# Designing a minibinder for a YHS domain-containing protein

The target is a YHS domain-containing protein from Verrucomicrobiae.

Target sequence, possibly one domain of the protein: MKTLHGCLAACILLASCAQDAEQPTAHAVSRIAPPKPKPAPMPYPLETCLVTDDDLDEMDERVSTVHRGQTFEFCCKPCLAKFKKHPEKYAAIFSSKQ

Starting binder sequence: QSLVEEVYYYRRHLGKEEAARLARALLRAVPIEVIAREFRRASSPEIKRAFAMSLFRAAKEMRREGERLSPEQERFLREAKRVAEEIAARMA

Predicted structure:
């Protein structure tokens, strides 16, 4: 149960500019639920770069991209570029390492 | 047997931490011009990349402990990084 009677008024008084999602009026037309937000991408679970098999921690910088709801991390921009050229190849390698 | 090949041997057979310890000893004891010359002479991309990665790990650990690398060492590490990235771009 998420609806606290006192909490509703406090949320409005806090002037949360991003909040129209909590209370559409209860008209028949407005009973349509708002579109669900996109789920956040899954975090990258491996410690290695899929392209080089090197530890991500050995480089100062990491680069990342999201592919089909999954975050992928790489040791460098050329590795990211290689993934973007052949995403299904590296997605298959990713699956084999889990 | 060259410095580069020795670090590659350590990395392959003893692990990344042992190779980084050797790389740290090399950075402390060997003039960077000698290290750079051996690196540039190495022809195997696998050996060059393994050496570069071992140096990056060593340098990261040295900086974390407050040890400053010389400007010449930092310049070479930037060169080694570019080479390692080019090799990565060519890997299957």
């Amino acid at each position: 149960m998420k609806t606290l009677h006192g909490c509703l008024a406090a949320c409005i008084l806090l002037a949360s500019c991003a909040q129209d999602a909590e209370q559409p009026t209860a008209h028949a037309v407005s009973r349509i639920a708002p579109p669900k937000p996109k789920p956040a991408p899954m975090p990258y679970p491996l410690e290695t770069c899929l392209v080089t098999d090197d530890d991500l921690d050995e480089m100062d910088e990491r680069v990342s991209t999201v592919h089909r709801g999954q975050t992928f991390e790489f040791c460098c921009k050329p590795c990211l570029a290689k993934f973007k050229k052949h995403p299904e190849k590296y997605a298959a390698i990713f699956s084999s390492k889990q | 047997q060259s410095l580069v090949e020795e670090v590659y041997y350590y990395r392959r057979h003893l692990g990344k931490e042992e190779a980084a310890r050797l790389a740290r000893a090399l950075l402390r004891a060997v003039p960077i011009e000698v290290i750079a010359r051996e690196f540039r002479r190495a022809s195997s991309p696998e050996i060059k990349r393994a050496f570069a990665m071992s140096l990056f790990r060593a340098a990261k650990e040295m900086r974390r402990e407050g040890e400053r690398l010389s400007p010449e060492q930092e310049r070479f590490l930037r060169e080694a990084k570019r080479v390692a990235e080019e090799i990565a771009a060519r890997m299957a």

Every structure and every effect on binding described here comes from computation, not experiment.

## Helices 4 and 5 around the target's Met59 and Pro78

Trial 1 makes the binder mutations Lys81→Leu + Ala89→Glu, both in helix 5. Lys81 rests against target Met59, while Ala89 touches target Pro78 and forms a backbone hydrogen bond with target Lys82. Honestly, the predicted binding looks like a step backward from the parent, meaning the best design so far. The mutant cannot be placed reliably on the target, and neither mutation can be blamed alone.

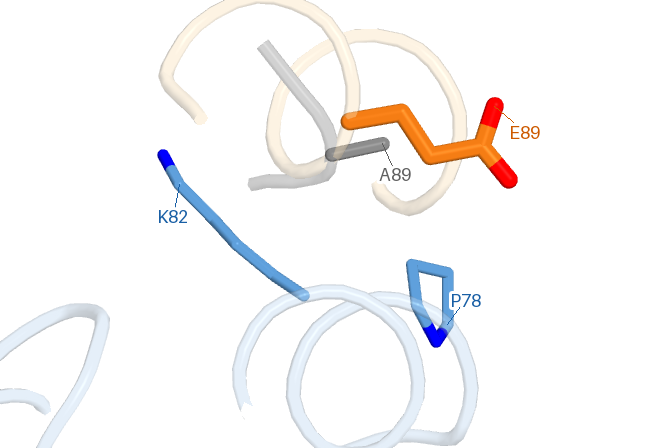
Ala89→Glu beside target Pro78 and Lys82, with the old side chain gray, the new one orange and target residues blue. Each close-up shows one of several predicted models, with close polar atoms joined by dashes; a bond that most other predictions lack is treated as absent in the text.

Trial 2, Arg63→Lys, changes a helix 4 residue that only grazes target Asp60. Should it be made, recognition of the target is expected to continue about unaltered, so the parent stays. Keeping the positive charge may suffice, although the mutant's placement is uncertain.

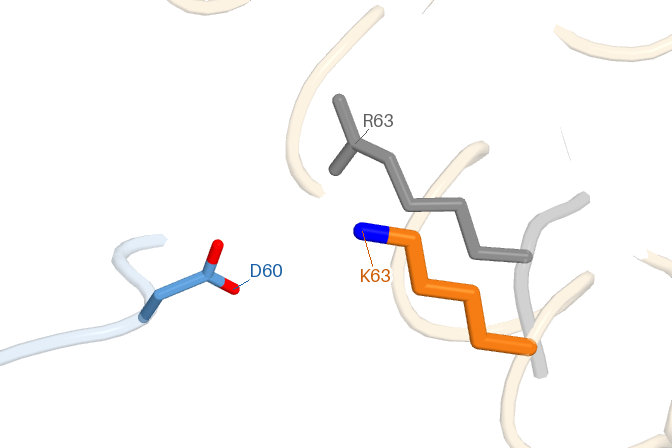
Arg63→Lys beside target Asp60.

Trial 3, Lys81→Tyr, puts a ring in place of the lysine lying against target Met59. In terms of predicted binding, the mutant is on par with the parent, and it is not kept. Tyr81 touches target Met59 and Glu61 and hydrogen-bonds to the latter's backbone. Two costs may offset this: binder Glu85 comes near the like-charged Glu61, and binder Phe56 loses contact with Met59.

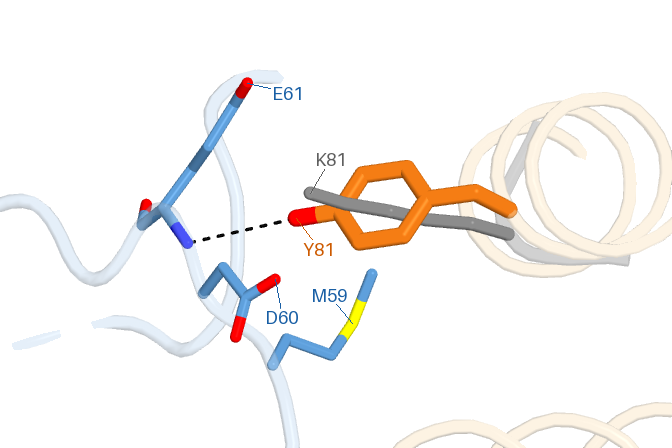
Lys81→Tyr with target Met59, Asp60 and Glu61.

Trial 4, Phe56→Arg, replaces a helix 4 ring that also leans on target Met59. Compared with the parent, it is predicted to reduce affinity. No dependable bound arrangement emerges, but a charged group plausibly suits methionine's nonpolar side chain less well than a ring does.

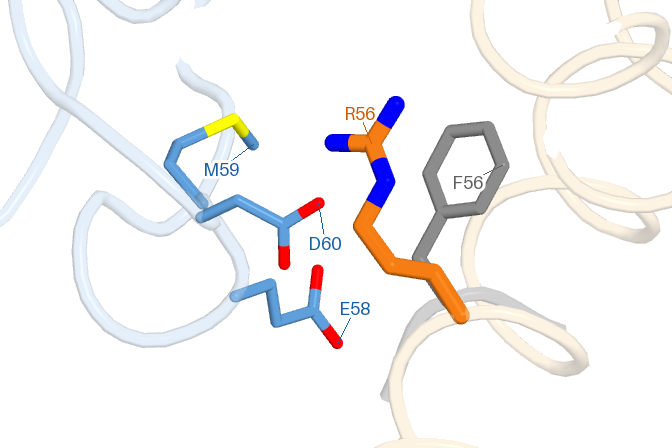
Phe56→Arg with target Glu58, Met59 and Asp60.

## Around the target's Asp54 and Asp55

Trial 5, Met53→His, alters a helix 4 residue nestled against target Asp54, Glu58 and Met59. It is a predicted gain for binding and enters the parent. His53 still touches Asp54 and now hydrogen-bonds to both Asp54 and Glu58, so a polar ring probably serves these carboxylates better than methionine can. Elsewhere, binder Phe56 and Lys81 let go of target Met59, and the backbone bond to target Lys82 passes from binder Ala89 to Ala92.

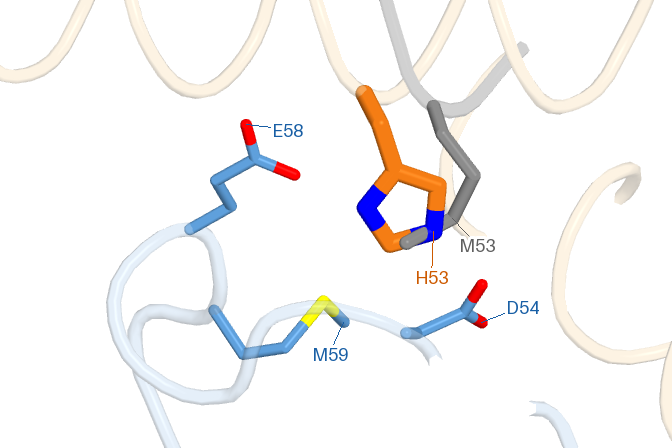
Met53→His with target Asp54, Glu58 and Met59.

Trial 6 is Lys16→Asn + Arg49→Ser. Lys16, in helix 2, lies against target Asp55 and forms a salt bridge with it, while Arg49, in helix 4, pairs with target Asp54. I'd call the combination a predicted loser for binding. Its contacts are uncertain, but short neutral side chains cannot form either salt bridge, which likely explains the decline.

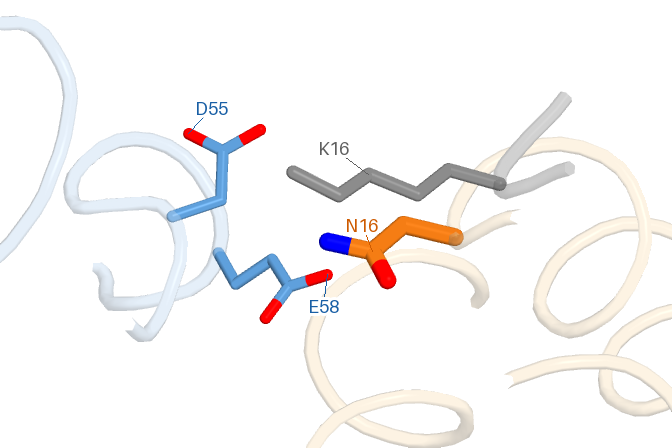
Lys16→Asn with target Asp55 and Glu58.

Trial 7, Arg49→Glu, reverses the charge paired with target Asp54. Honestly, the mutant looks like a large step backward in computed binding. It has no trustworthy docked position, and the probable cause is repulsion between carboxylates where there was attraction.

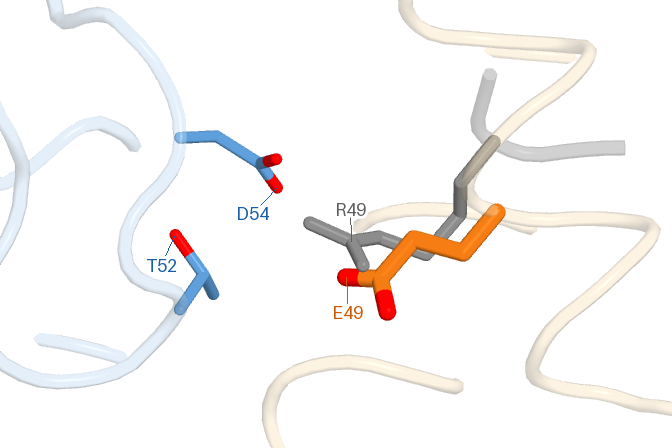
Arg49→Glu with target Thr52 and Asp54.

## The edges of the interface

Trial 8 makes Ala80→Gln + Ala89→Arg in helix 5. Ala80 has no lasting contact with the target, and Ala89 touches target Pro78. Should both be made, recognition is predicted to improve, so both are carried forward. Gln80 finds no stable partner, while Arg89 keeps the Pro78 contact and adds a backbone hydrogen bond with target Lys82. Binder Met91 gains contact with target Thr52 and its own backbone bond with Lys82, as binder Ala92 releases that lysine. The binder's C-terminal end may sit better, though the credit cannot be divided between the mutations.

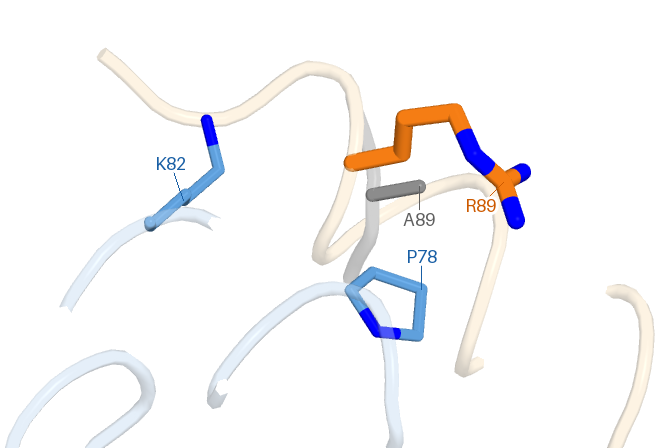
Ala89→Arg with target Pro78 and Lys82.

Trial 9, Arg12→Glu, reverses a helix 1 charge that has no regular partner on the target. For modelled binding, this leaves the binder level with the parent, which stays. Glu12 is also unengaged. The contrast with position 49 suggests that a charge matters mainly where it has a partner.

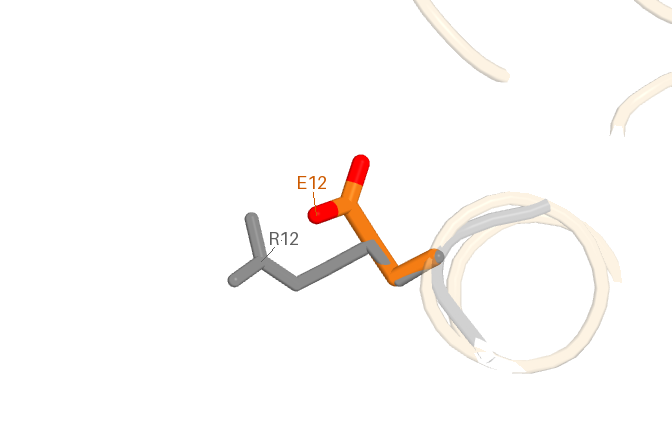
Arg12→Glu, with no target residue near enough to draw.

## The acidic stretch and the helices around it

Trial 10, His53→Arg, replaces the histidine that hydrogen-bonds to target Asp54 and Glu58. Compared with the parent, it is predicted to reduce affinity sharply. Arg53 touches Asp54 and forms a salt bridge with it but misses Glu58, and binder Met91 shifts from target Thr52 to Val51. Arginine's charge suits the site, but its length and shape may not.

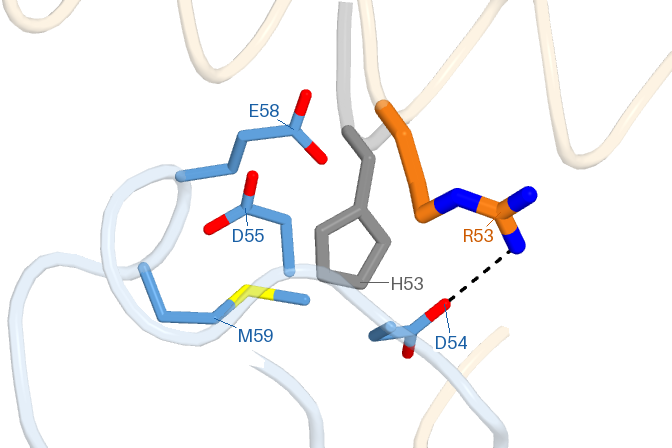
His53→Arg with target Asp54, Asp55, Glu58 and Met59.

Trial 11, Lys16→Met, swaps the lysine paired with target Asp55 for an uncharged chain of similar size. It is a computed loss for binding. The binder docks differently, with Met16 against target Asp53, which suggests that the salt bridge helps fix its orientation.

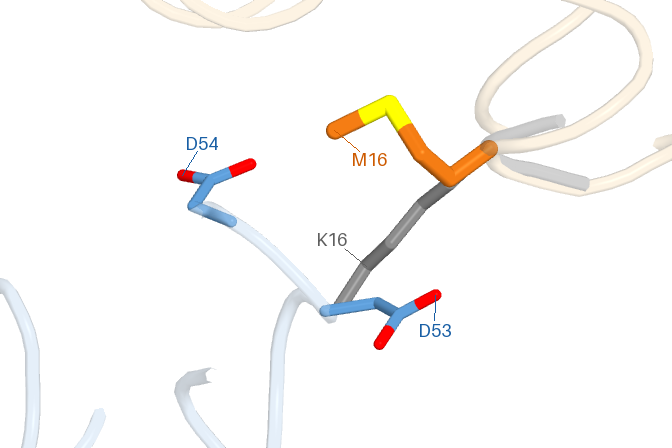
Lys16→Met with target Asp53 and Asp54, the old binder laid onto the new pose.

Trial 12 is Ala36→Ile + Ile47→Ala, in helices 3 and 4, where neither residue consistently meets the target. I'd call the pair a loser for predicted binding. The new residues stay clear too, but target Asp60 trades its salt bridge with binder Arg63 for one with binder Lys81. Lys81 also touches target Met59, and binder Glu85 approaches the like-charged target Glu61. Altered packing within the binder may be reaching the interface indirectly.

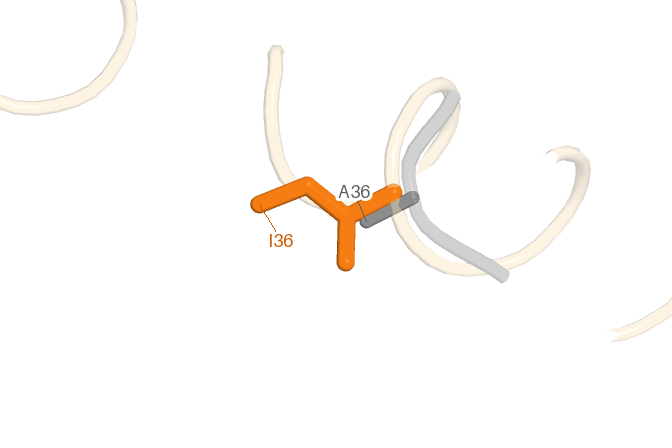
Ala36→Ile, the old binder laid onto the new pose, with no target residue near enough to draw.

Trial 13, Lys60→Asn, shortens a helix 4 side chain that hydrogen-bonds to the backbone of target Asp57 and Met59. Honestly, the prediction looks like a major step backward. The complex cannot be modelled with confidence, but asparagine probably lacks the reach and charge to hold those backbone carbonyls.

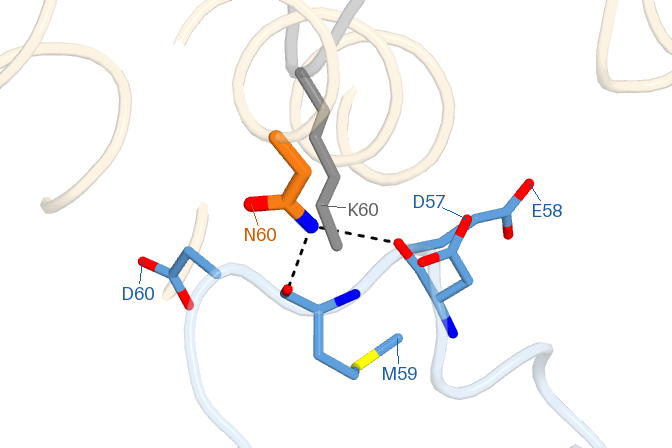
Lys60→Asn with target Asp57, Glu58, Met59 and Asp60.

Trial 14 makes Ala50→Ile + His53→Arg in helix 4. Ala50 has no persistent target contact, while His53 links target Asp54 and Glu58. Should both be made, recognition is expected to deteriorate. Ile50 remains unengaged. Arg53 forms salt bridges with both acids, touches target Met59 and hydrogen-bonds to the backbone of target Asp55. These contacts look favorable and do not explain the result.

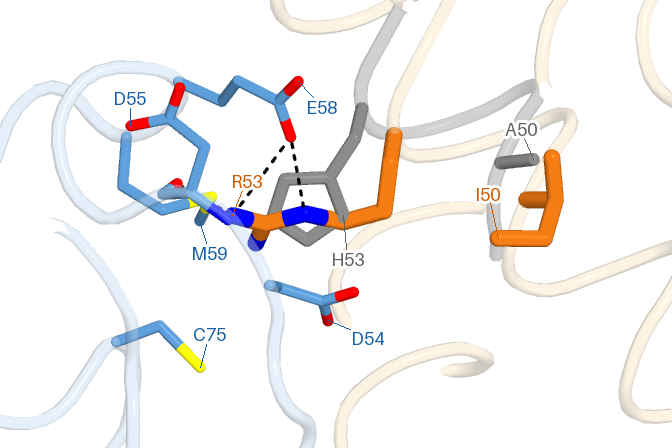
Ala50→Ile + His53→Arg with target Asp54, Asp55, Glu58, Met59 and Cys75.

## Helix 5 and the salt bridge network

Trial 15, Ala84→Leu, enlarges a helix 5 residue with no sustained target contact. In terms of predicted binding, it makes the binder superior to the parent, and it is kept. Leu84 gains no lasting contact either, so the contacts offer no explanation. It might steady the binder's own helices.

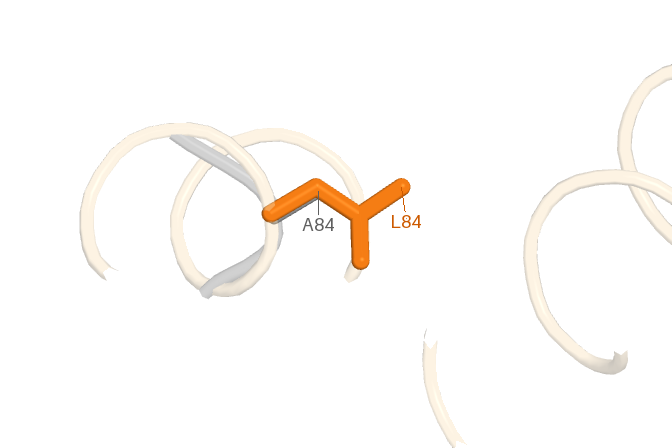
Ala84→Leu, with no target residue near enough to draw.

Trial 16 is Arg11→Leu + Arg49→Leu. Arg11, in helix 1, pairs with target Glu58, while Arg49 pairs with target Asp54 and hydrogen-bonds to the backbone of target Thr52. Compared with the parent, the double mutant is predicted to lose much affinity. Its position on the target is unresolved, but leucine can supply none of these polar bonds, which is the likely cost.

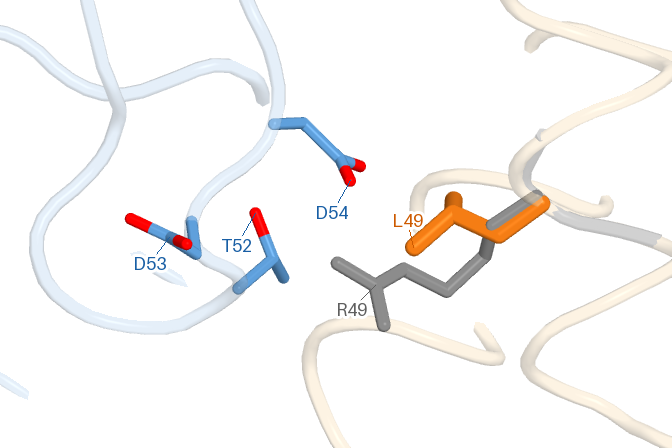
Arg49→Leu with target Thr52, Asp53 and Asp54, the mutant laid onto the parent's pose.

Trial 17 is Lys16→Ser + Glu85→Ile. Lys16 pairs with target Asp55, and Glu85, in helix 5, rests on target Cys76 and Pro78. Together the mutations are a large predicted loss for binding. No reliable complex results. Losing the lysine's salt bridge probably contributes, as in trial 11, but the effect of Ile85 cannot be separated.

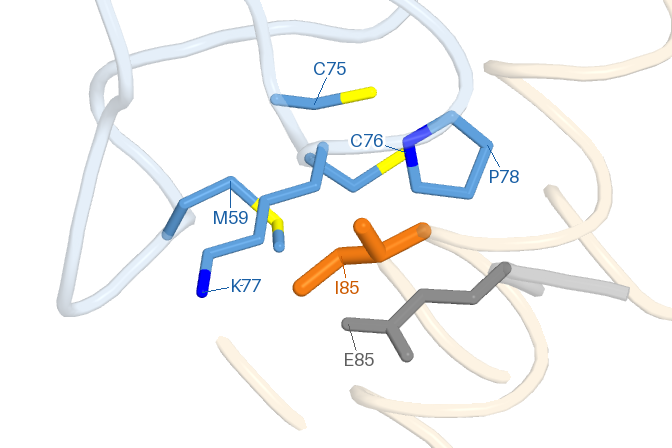
Glu85→Ile near target Met59, Cys76 and Pro78, the mutant laid onto the parent's pose.

Trial 18 makes His53→Arg in the parent that carries Leu84, where His53 bonds to target Asp54 and Glu58 and also touches target Met59. I'd call it a loser for modelled binding. Arg53 makes the same contacts as in trial 14, but binder Lys16 and Lys60 no longer press against target Asp55 and Glu58, respectively. Accommodating the longer side chain may come at its neighbors' expense.

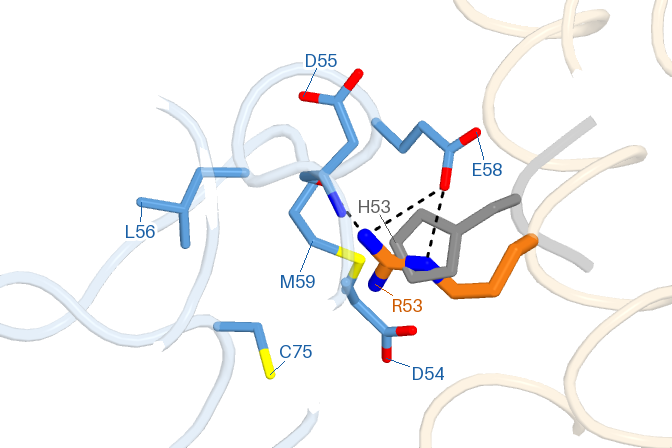
His53→Arg near target Asp54, Asp55, Glu58 and Met59.

Trial 19, Arg57→Asn, changes a helix 4 residue that lies against target Glu58 and forms salt bridges with it and with target Asp55. Honestly, this looks like a step backward in predicted affinity. Asn57 touches and hydrogen-bonds to Glu58, but both salt bridges are gone, which is probably the main cost. Binder Leu84 now reaches target Met59, while binder Lys16 loses its packing against Asp55, and binder Lys60 loses its packing against Glu58 and its bond to the Met59 backbone.

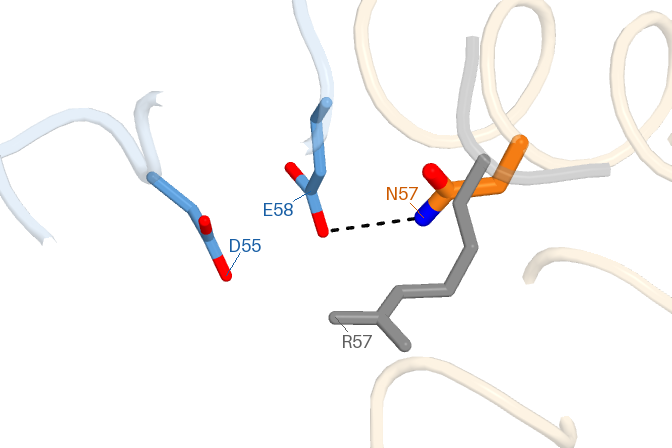
Arg57→Asn with target Asp55 and Glu58.

## The whole interface

The best design comes from trial 15 and carries Met53→His + Ala80→Gln + Ala84→Leu + Ala89→Arg. It is predicted to bind far better than the starting design, and its interface is modelled with confidence.

Final binder sequence: QSLVEEVYYYRRHLGKEEAARLARALLRAVPIEVIAREFRRASSPEIKRAFAHSLFRAAKEMRREGERLSPEQERFLREQKRVLEEIARRMA

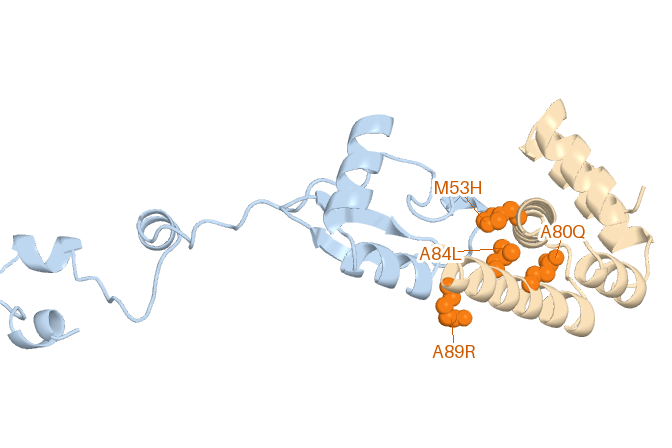
The final complex, with the target pale blue, the binder pale orange and side chains that differ from the start as orange spheres.

The predictions favor long, positive side chains facing the target's acidic stretch. Binder Arg49 pairs with target Asp54, binder Lys16 with target Asp55, and binder Arg57 with target Asp55 and Glu58, while binder Lys60 reaches the target backbone at Asp57 and Met59. Binder Arg11 and Arg63 add salt bridges to target Glu58 and Asp60, respectively, though their individual worth is less clear. At binder position 53, a compact hydrogen-bonding histidine is favored over both methionine and arginine.

Beside this polar center, the predictions favor keeping binder Phe56 against target Met59, which binder Lys81 also touches. Binder Glu85 and Arg89 cover target Pro78, and binder Arg89 and Met91 hold target Lys82 through backbone bonds. Leucine at binder position 84 is favored despite lacking a steady contact.

The changes to avoid, by these predictions, are neutralizing or reversing the paired positive charges, placing arginine at binder position 53 or 56 merely because the target is acidic, and assuming that residues outside the interface can be changed freely.